Target, a metal-binding protein from Actinomycetota: MVTYRVDVRPILEEIGGSVSVDGSVEFSELVVGDETFLVTAPITFSATITNAGDGIVAMGSIEAPIRATCSRCLCEFDSVIEGEIEGFYLQAHQERAEDDDAEGVDEDGAVDLGPALVAALVVEAPFAPLHDEDCAGLCSHCGADLNTERCDCSDRIDEDHPFAALRGAIGLDDAAPVSGSEAGGQEG

Starting design, a 68-residue minibinder: QPPRLYVGVSPRERAILEAYRMARRGGDEEALERFDRLARDGDLSPEFEAVYRYFRRFRRRLRRLLRR

Backbone model:
């Protein structure tokens, strides 16, 4: 779990008061469901935390430099996940809204931005990353990267081996070449 | 060595999160309210629900502050 505590004692009694924070958190990877993003530099953020009268409000931005795998051509590429920090915290004496599980200002007068930082990144993490919105992808026959290569598969009628289309897939680098048809071993 | 940050999601939760991202970018408040109801029904993993609850709570608070 990510923790980033910020002292807000200076503003607890001052409606309209604010504090600013610039910080970073370090992770090697960000994993959201089935997608893994290599974090290539420290994740940085900037936030302003304000006493709004009915609660403490955190607003800001976070940037995670990442390396992703393109969903179409499987190349690795660098990108940045940019998210918005959004947090709301109640002091012990403040009333909760009926439909609200707001976090609290802790007994030392701090708020924990950690969950808001994570939420900001997770919400913006792409589920099907593309290195280019116009990515041509892989040849379905031979597995060639059509963004950088040409293949002659359009010049041939489909007498080639089915496994040529998997050449770009991970996991075939040390396997002996396998040719031939797949038996009816597939299940529904 | 820095740690890995894991947020485990089921295939159903992944589909819901993707639909949420699209609705948010398009400004579709009705879809966001529908997604809020699905999250309240308790079908989501604790990790995914915690992330979504932070985002939902902040949007409600921000709307109240901007309307005052």
């Amino acid at each position: 779990m990510v923790t980033y505590r910020v002292d807000v004692r200076p503003i607890l009694e001052e409606i309209g008061g604010s504090v600013s924070v610039d910080g970073s958190v370090e992770f090697s990877e960000l994993v959201v469901g089935d997608e893994t993003f290599l974090v290539t530099a420290p994740i940085t953020f900037s936030a302003t935390i304000t006493n709004a009268g009915d609660g403490i409000v955190a607003m800001g931005s976070i940037e995670a430099p990442i390396r992703a795998t393109c969903s179409r051509c499987l190349c690795e590429f660098d990108s940045v996940i940019e998210g918005e920090i959004e947090g709301f915290y109640l002091q012990a004496h403040q009333e909760r809204a009926e439909d609200d599980d707001a976090e609290g200002v802790d007994e030392d007068g701090a708020v924990d931005l950690g969950p808001a930082l994570v939420a900001a990144l997770v919400v913006e993490a792409p589920f099907a990353p593309l290195h280019d919105e116009d990515c041509a992808g892989l040849c379905s026959h031979c597995g060639a990267d059509l963004n950088t290569e040409r293949c002659d598969c359009s010049d041939r009628i489909d007498e080639d081996h089915p496994f040529a289309a998997l050449r770009g897939a991970i996991g075939l680098d040390d396997a002996a070449p396998v040719s031939g048809s797949e038996a009816g071993g597939q299940e529904g | 060595q820095p740690p890995r940050l894991y947020v485990g999601v089921s295939p159903r939760e992944r589909a819901i999160l993707e639909a949420y991202r699209m609705a948010r970018r398009g400004g579709d408040e009705e879809a966001l309210e529908r997604f809020d109801r699905l999250a309240r029904d308790g079908d989501l993993s604790p990790e995914f629900e915690a992330v979504y609850r932070y985002f939902r709570r902040f949007r409600r608070r921000l709307r109240r502050l901007l309307r005052r």

The site takes in a target strand (Glu29 to Val32), a largely hydrophobic helix (Pro115 to Glu124), a loop bearing Phe127, and acidic patches around Glu86 and Asp99 to Glu103. All structures, gains, losses and neutral effects here are computed estimates, not measurements. Each mutant is made from the baseline, the best binder so far, and compared with it.

How would you characterise the impact of A50P on the bound state? Ala50 sits in the binder's third helix and has no assignable contacts, as the starting design cannot be placed reliably.

Result: The bound state is predicted to be stabilised, and A50P is kept. Pro50 rests on target Pro115. Its rigid ring may steady the start of the helix while offering a small nonpolar surface.

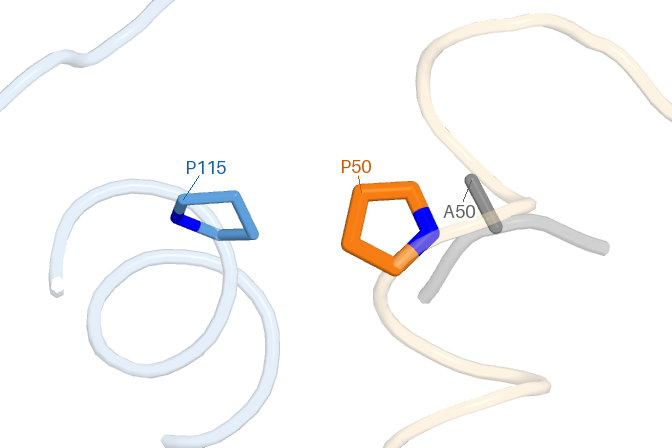
A50P beside target Pro115, with the old side chain gray, the new one orange and target residues blue. Dashes in these pictures mark polar contacts in a single prediction; the description keeps to bonds found in a majority of the models.

Is the L5R+R64K mutant predicted to bind less well than the baseline? Leu5, in the binder's opening loop, nestles among target Val2, Phe27, Leu30 and Val118 and forms backbone hydrogen bonds with Glu29 and Val31. Arg64, in the third helix, has no lasting partner.

Result: Yes, its predicted binding is weaker. Arg5 only grazes target Glu29 and Val31, while Lys64 forms a salt bridge with target Asp54. A charge in a hydrophobic pocket is the likelier problem, though neither mutation is tested alone.

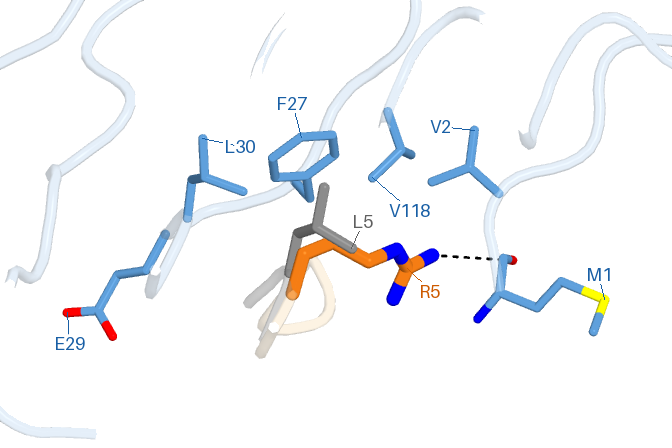
L5R with target Val2, Phe27, Leu30 and Val118.

Would R14Y be expected to hurt how the binder sticks? Arg14, in the first helix, lies against target Phe127.

Result: No, likely no real effect, and the baseline stays. Tyr14 also covers Phe127, suggesting that either flat group can serve. Binder Arg60 loses its salt bridge to target Asp99 without evident cost.

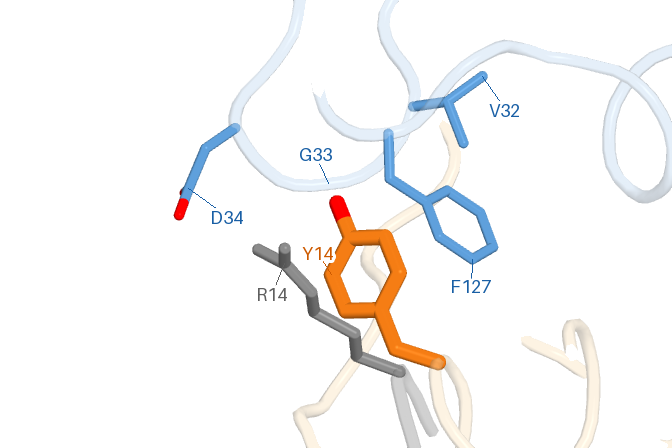
R14Y near target Asp34 and Phe127.

Does F58M strengthen predicted binding? Phe58, in the third helix, touches target Glu86.

Result: No, predicted binding stays about the same, so Phe58 remains. Methionine keeps the contact, which apparently needs no aromatic ring.

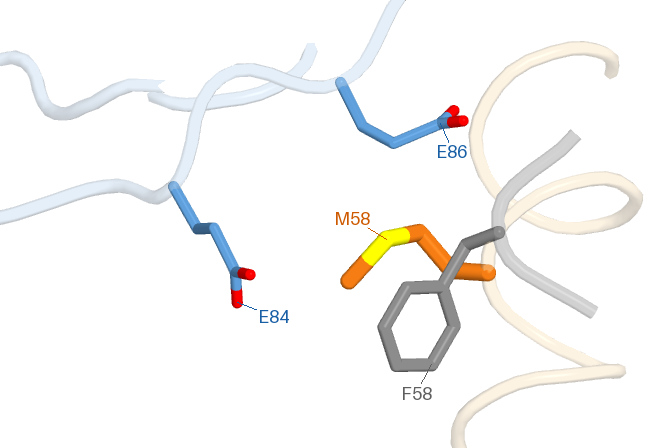
F58M with target Glu84 and Glu86.

How does P3D+A15E rate as a modification? Pro3, in the opening loop, leans on target Phe27 and hydrogen-bonds to Ser28 through its backbone. Ala15, in the first helix, makes no regular contact.

Result: Beneficial, most likely, and both mutations join the baseline. Asp3 keeps a backbone bond to Ser28 but leaves Phe27, and Glu15 stays off the target. The contacts do not explain the gain or show which mutation provides it.

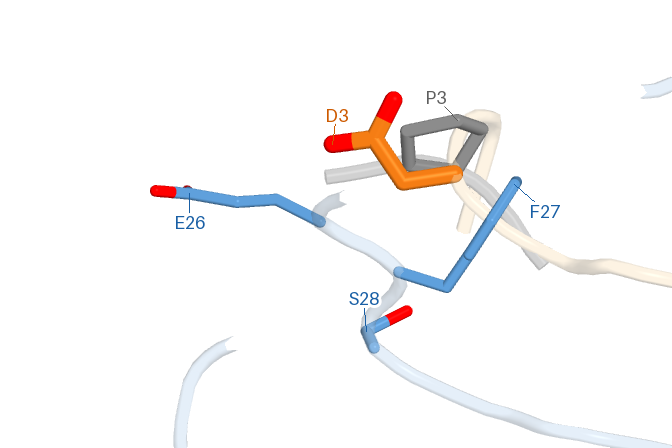
P3D with target Glu26, Phe27 and Ser28.

If we swap in V9L, does the modelled binder hold on any differently? Val9, late in the opening loop, touches target Val32 and Gly33.

Result: Not really; the predicted hold is the same, and valine stays. The longer leucine reaches target Phe127 and keeps Gly33 but gives up Val32, perhaps an even trade.

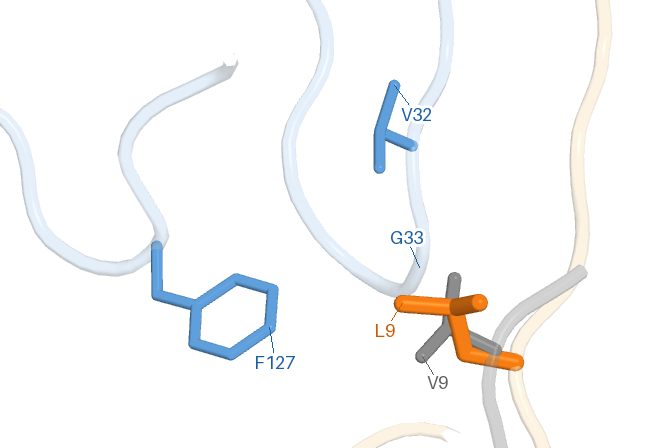
V9L with target Val32, Gly33 and Phe127.

What impact does V7T+F55A have on the bound state? Loop residue Val7 touches target Val122 and forms backbone bonds with Val31 and Gly33. Phe55, in the third helix, has no steady partner on the target.

Result: The modelled bound state is stabilised, and both mutations are carried forward. Thr7 only brushes target Val31, and Ala55 stays clear. Binder Tyr6, however, now pairs its backbone with Val31, as Leu5 did before, and settles onto target Leu30 and Val118. This realignment may explain the gain, but either mutation could drive it.

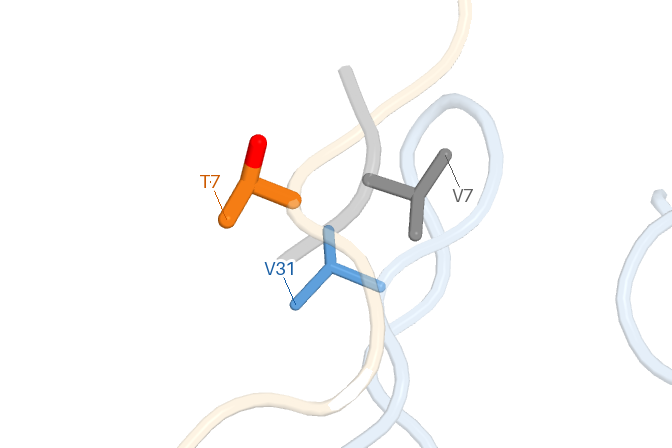
V7T near target Val31, with the old binder laid onto the new pose.

Is the L5I mutant predicted to bind less well than the baseline? Leu5 still fills the pocket of target Val2, Phe27, Leu30 and Val118, its backbone bonded to Glu29.

Result: Yes, it is expected to bind less well. Ile5 touches the same pocket and adds a backbone bond to target Val31, but binder Tyr6 leaves target Leu30 and binder Arg4 loses its salt bridge to Glu29. Branching next to the backbone may disturb the loop's alignment.

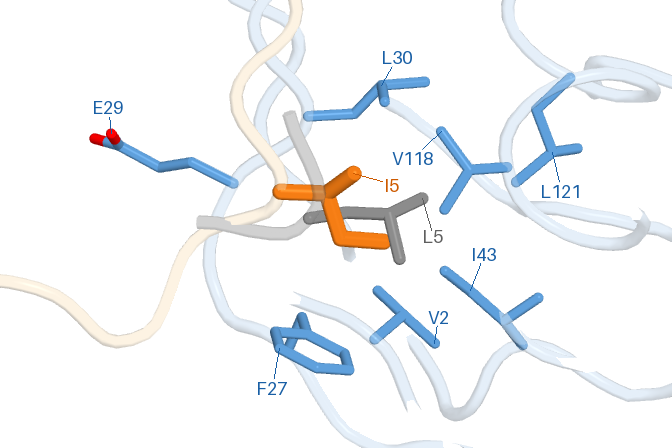
L5I among target Val2, Phe27, Leu30 and Val118.

Would R61Y hurt the binder's predicted grip? Arg61, in the third helix, forms a salt bridge with target Glu86.

Result: Yes, it is predicted to hurt badly. The mutant can no longer be placed with confidence. Neutral tyrosine cannot replace the charge pair, which may anchor this end of the helix.

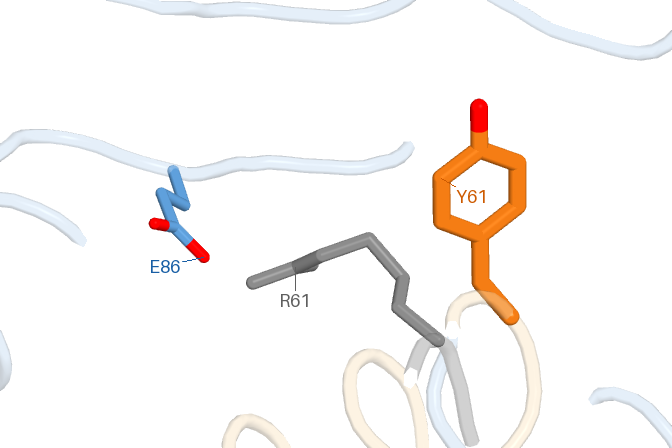
R61Y near target Glu86, with the mutant laid onto the baseline's pose.

Does R14K+Y54W strengthen computed binding? Arg14 lies on target Phe127. Tyr54, in the third helix, hydrogen-bonds to the backbone of target Glu84 and fits against Glu86, Ala119, Ala120 and Val123.

Result: No, predicted binding gets much weaker. Lys14 still meets Phe127, and Trp54 keeps most of tyrosine's contacts but loses Ala120. The larger ring may fit poorly against the target helix, though lysine could share the blame.

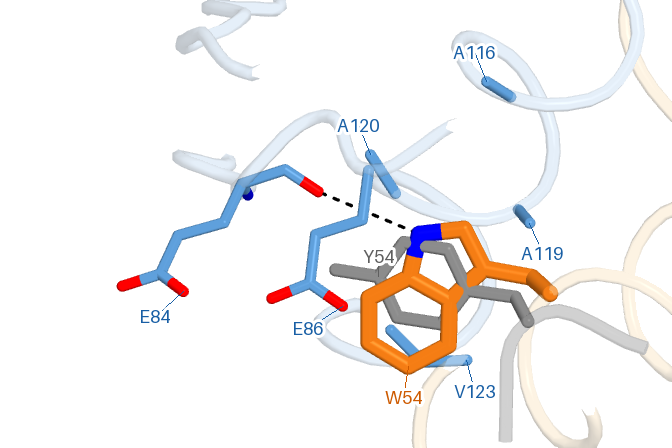
Y54W with target Glu84, Glu86, Ala119, Ala120 and Val123.

How would you rate E18M? Glu18, in the first helix, rests against target Phe127.

Result: Neutral, most likely, so glutamate stays. Met18 makes the same contact, which probably depends on the side chain's carbon stem more than its charge.

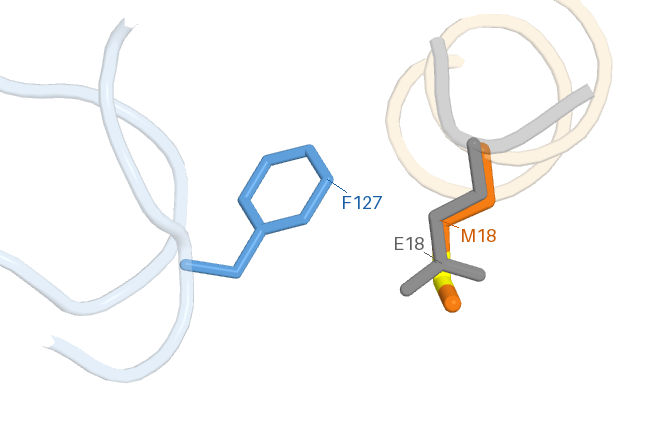
E18M beside target Phe127.

With Y20F+R53Y swapped in, is the binder expected to hold on any differently? Tyr20, in the first helix, touches target Val123. Arg53, in the third, lies along target Asp101 and Glu103, forming a salt bridge with the latter.

Result: Yes, it is predicted to lose much of its hold. Phe20 keeps Val123, but Tyr53 touches only Asp101, and binder Tyr6 slips off target Leu30 and Val118. Removing a positive charge beside an acidic loop is a plausible cause, though not an isolated one.

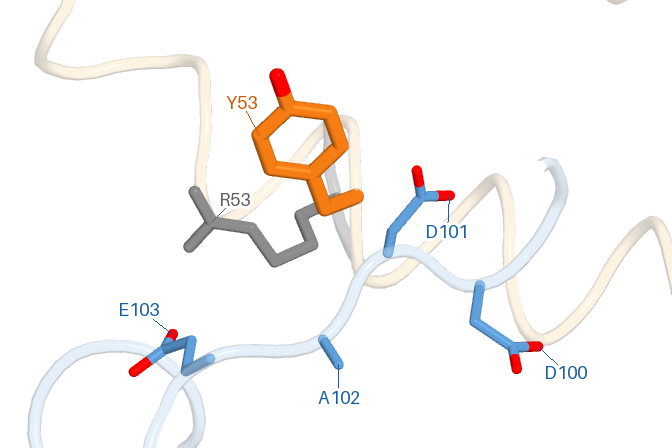
R53Y beside target Asp100, Asp101, Ala102 and Glu103.

How would you describe the effect of Y6I on the bound state? Tyr6, in the opening loop, covers target Leu30, Val118 and Val122 and pairs its backbone with Val31.

Result: The computed bound state is destabilised. Ile6 touches only Val31, and binder Gly8 loses its backbone bond to that residue. Isoleucine seems too short to bridge the target's strand and helix as the ring does.

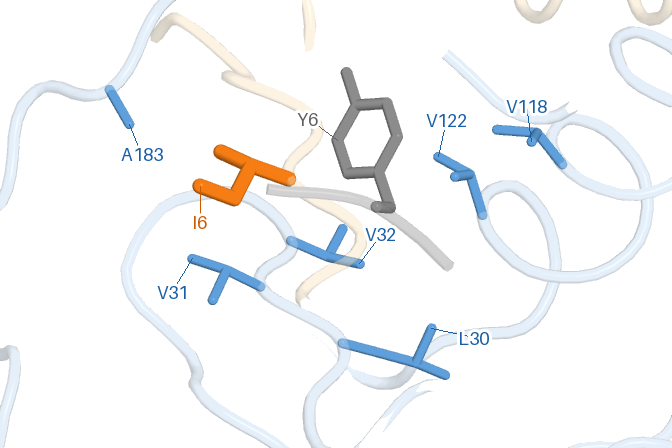
Y6I with target Leu30, Val31, Val118 and Val122.

Is the V51F mutant predicted to bind less well than the baseline? Val51, in the third helix, sits against target Ala119 and Val122.

Result: Yes, its computed binding is far weaker. Phe51 keeps only Ala119, the binder shifts, and its Tyr6 leaves target Leu30 and Val118. There is probably too little room for a ring here.

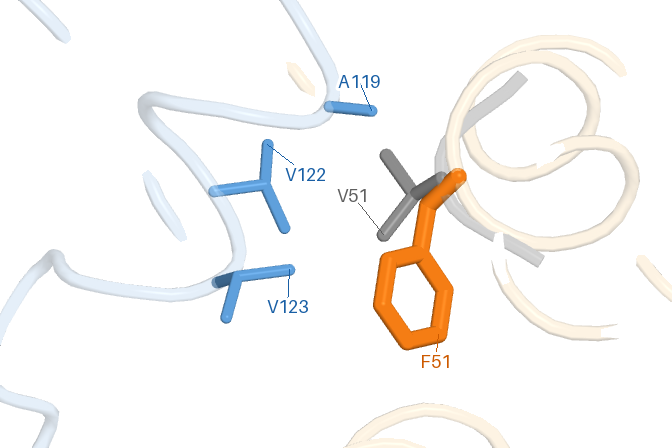
V51F with target Ala119, Val122 and Val123.

Would R34Y be expected to hurt how the binder sticks? Arg34, in the second helix, has no persistent contact with the target.

Result: Yes, it is predicted to hurt. Tyr34 finds no partner either, though binder Arg53 stops packing against target Glu103. The contacts offer no clear explanation.

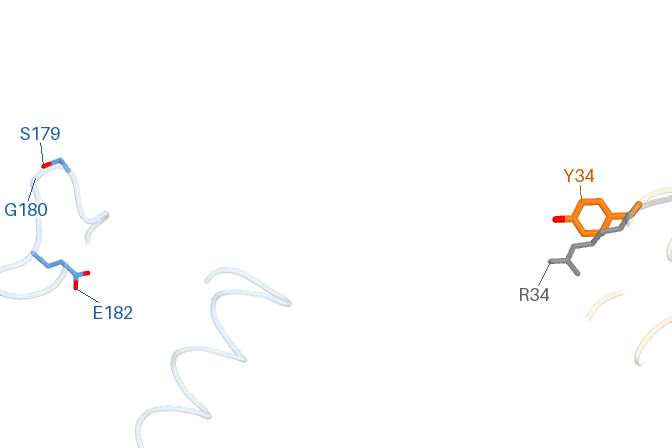
R34Y with target Ser179, Gly180 and Glu182.

Does V9Y strengthen predicted binding? In the present baseline, loop residue Val9 touches only target Val32.

Result: No, modelled binding gets weaker. Tyr9 adds target Gly33 and Phe127, but binder Tyr6 loses target Leu30, Val118 and its backbone bond to Val31. The bulky ring may gain its contacts by displacing the loop.

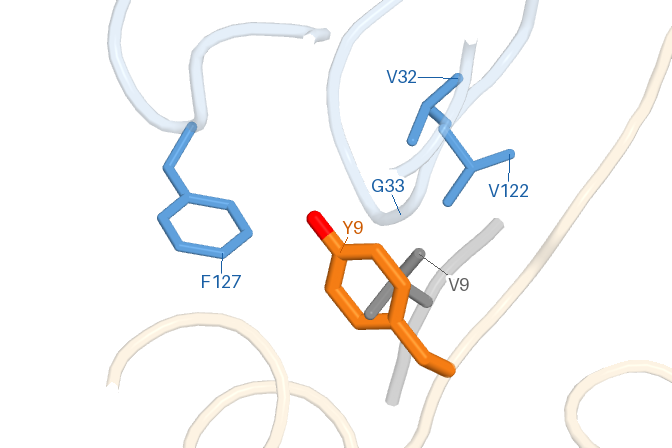
V9Y with target Val32, Gly33, Val122 and Phe127.

How does Y20E+E30A rate as a change to the binder? Tyr20 lies on target Val123, while Glu30, in the second helix, has no regular partner.

Result: Harmful, most likely. Neither new residue holds a contact with the target. Glutamate is a poor match for nonpolar Val123, which may account for the loss, although E30A could contribute.

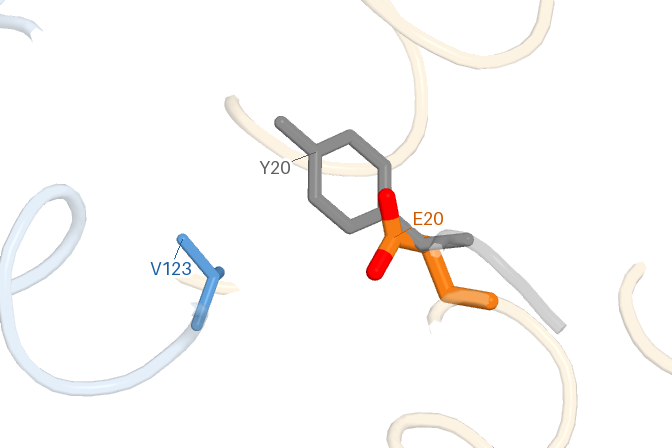
Y20E near target Val123.

If we swap V9L into the present baseline, does the predicted hold change? Val9 touches only target Val32, and the binder has acquired V7T+F55A since leucine was last tried.

Result: Yes, it is predicted to hold on better, and V9L is kept. Leu9 now adds target Gly33 and Phe127 while retaining Val32, without the displacement of binder Tyr6 seen with tyrosine. The realigned loop probably lets a previously neutral mutation pay off.

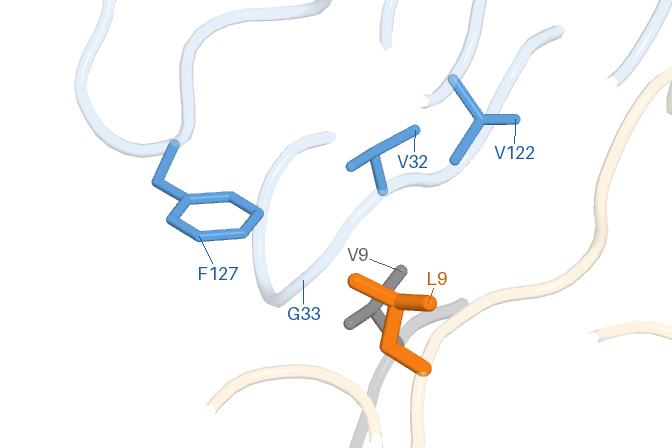
V9L with target Val32, Gly33, Val122 and Phe127.

The best design overall carries P3D+V7T+V9L+A15E+A50P+F55A. It has a confident modelled interface and is predicted to bind far better than the start.

Final design: QPDRLYTGLSPREREILEAYRMARRGGDEEALERFDRLARDGDLSPEFEPVYRYARRFRRRLRRLLRR

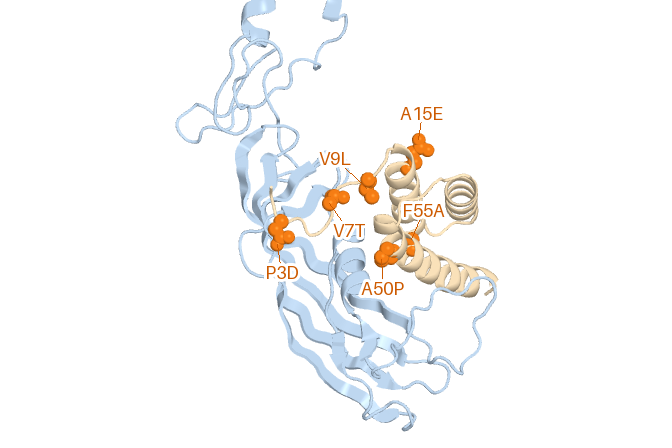
The final complex, with the target pale blue, the binder pale orange and side chains that differ from the start as orange spheres.

What does this target want from a binder? Along its Glu29 to Val32 strand, the predictions favor a loop paired backbone to backbone, with binder Leu5 in the hydrophobic pocket, Tyr6 reaching across to the target helix, and the medium-sized Leu9 spanning target Val32 and Phe127.

Against the target helix, they favor compact Pro50 and Val51 on the binder, Tyr54 with its hydrogen bond, and a ring at position 20 over target Val123. Binder Leu17 and Arg21 help cover target Phe127, though neither is varied. Positions 14, 18 and 58 accept the single replacements tried.

The acidic patches appear to call for positive charge, especially binder Arg61 at target Glu86 and probably Arg53 at Glu103, with Arg56 and Arg60 pairing with Asp101 in the final model.

The predictions discourage isoleucine at binder positions 5 and 6, aromatic bulk at 9 and 51, and tyrosine at 34 and 61. Evidence from paired mutations also counts against arginine at 5, glutamate at 20, tyrosine at 53 and tryptophan at 54. Extra contacts seem a poor bargain when they pull binder Tyr6 out of place.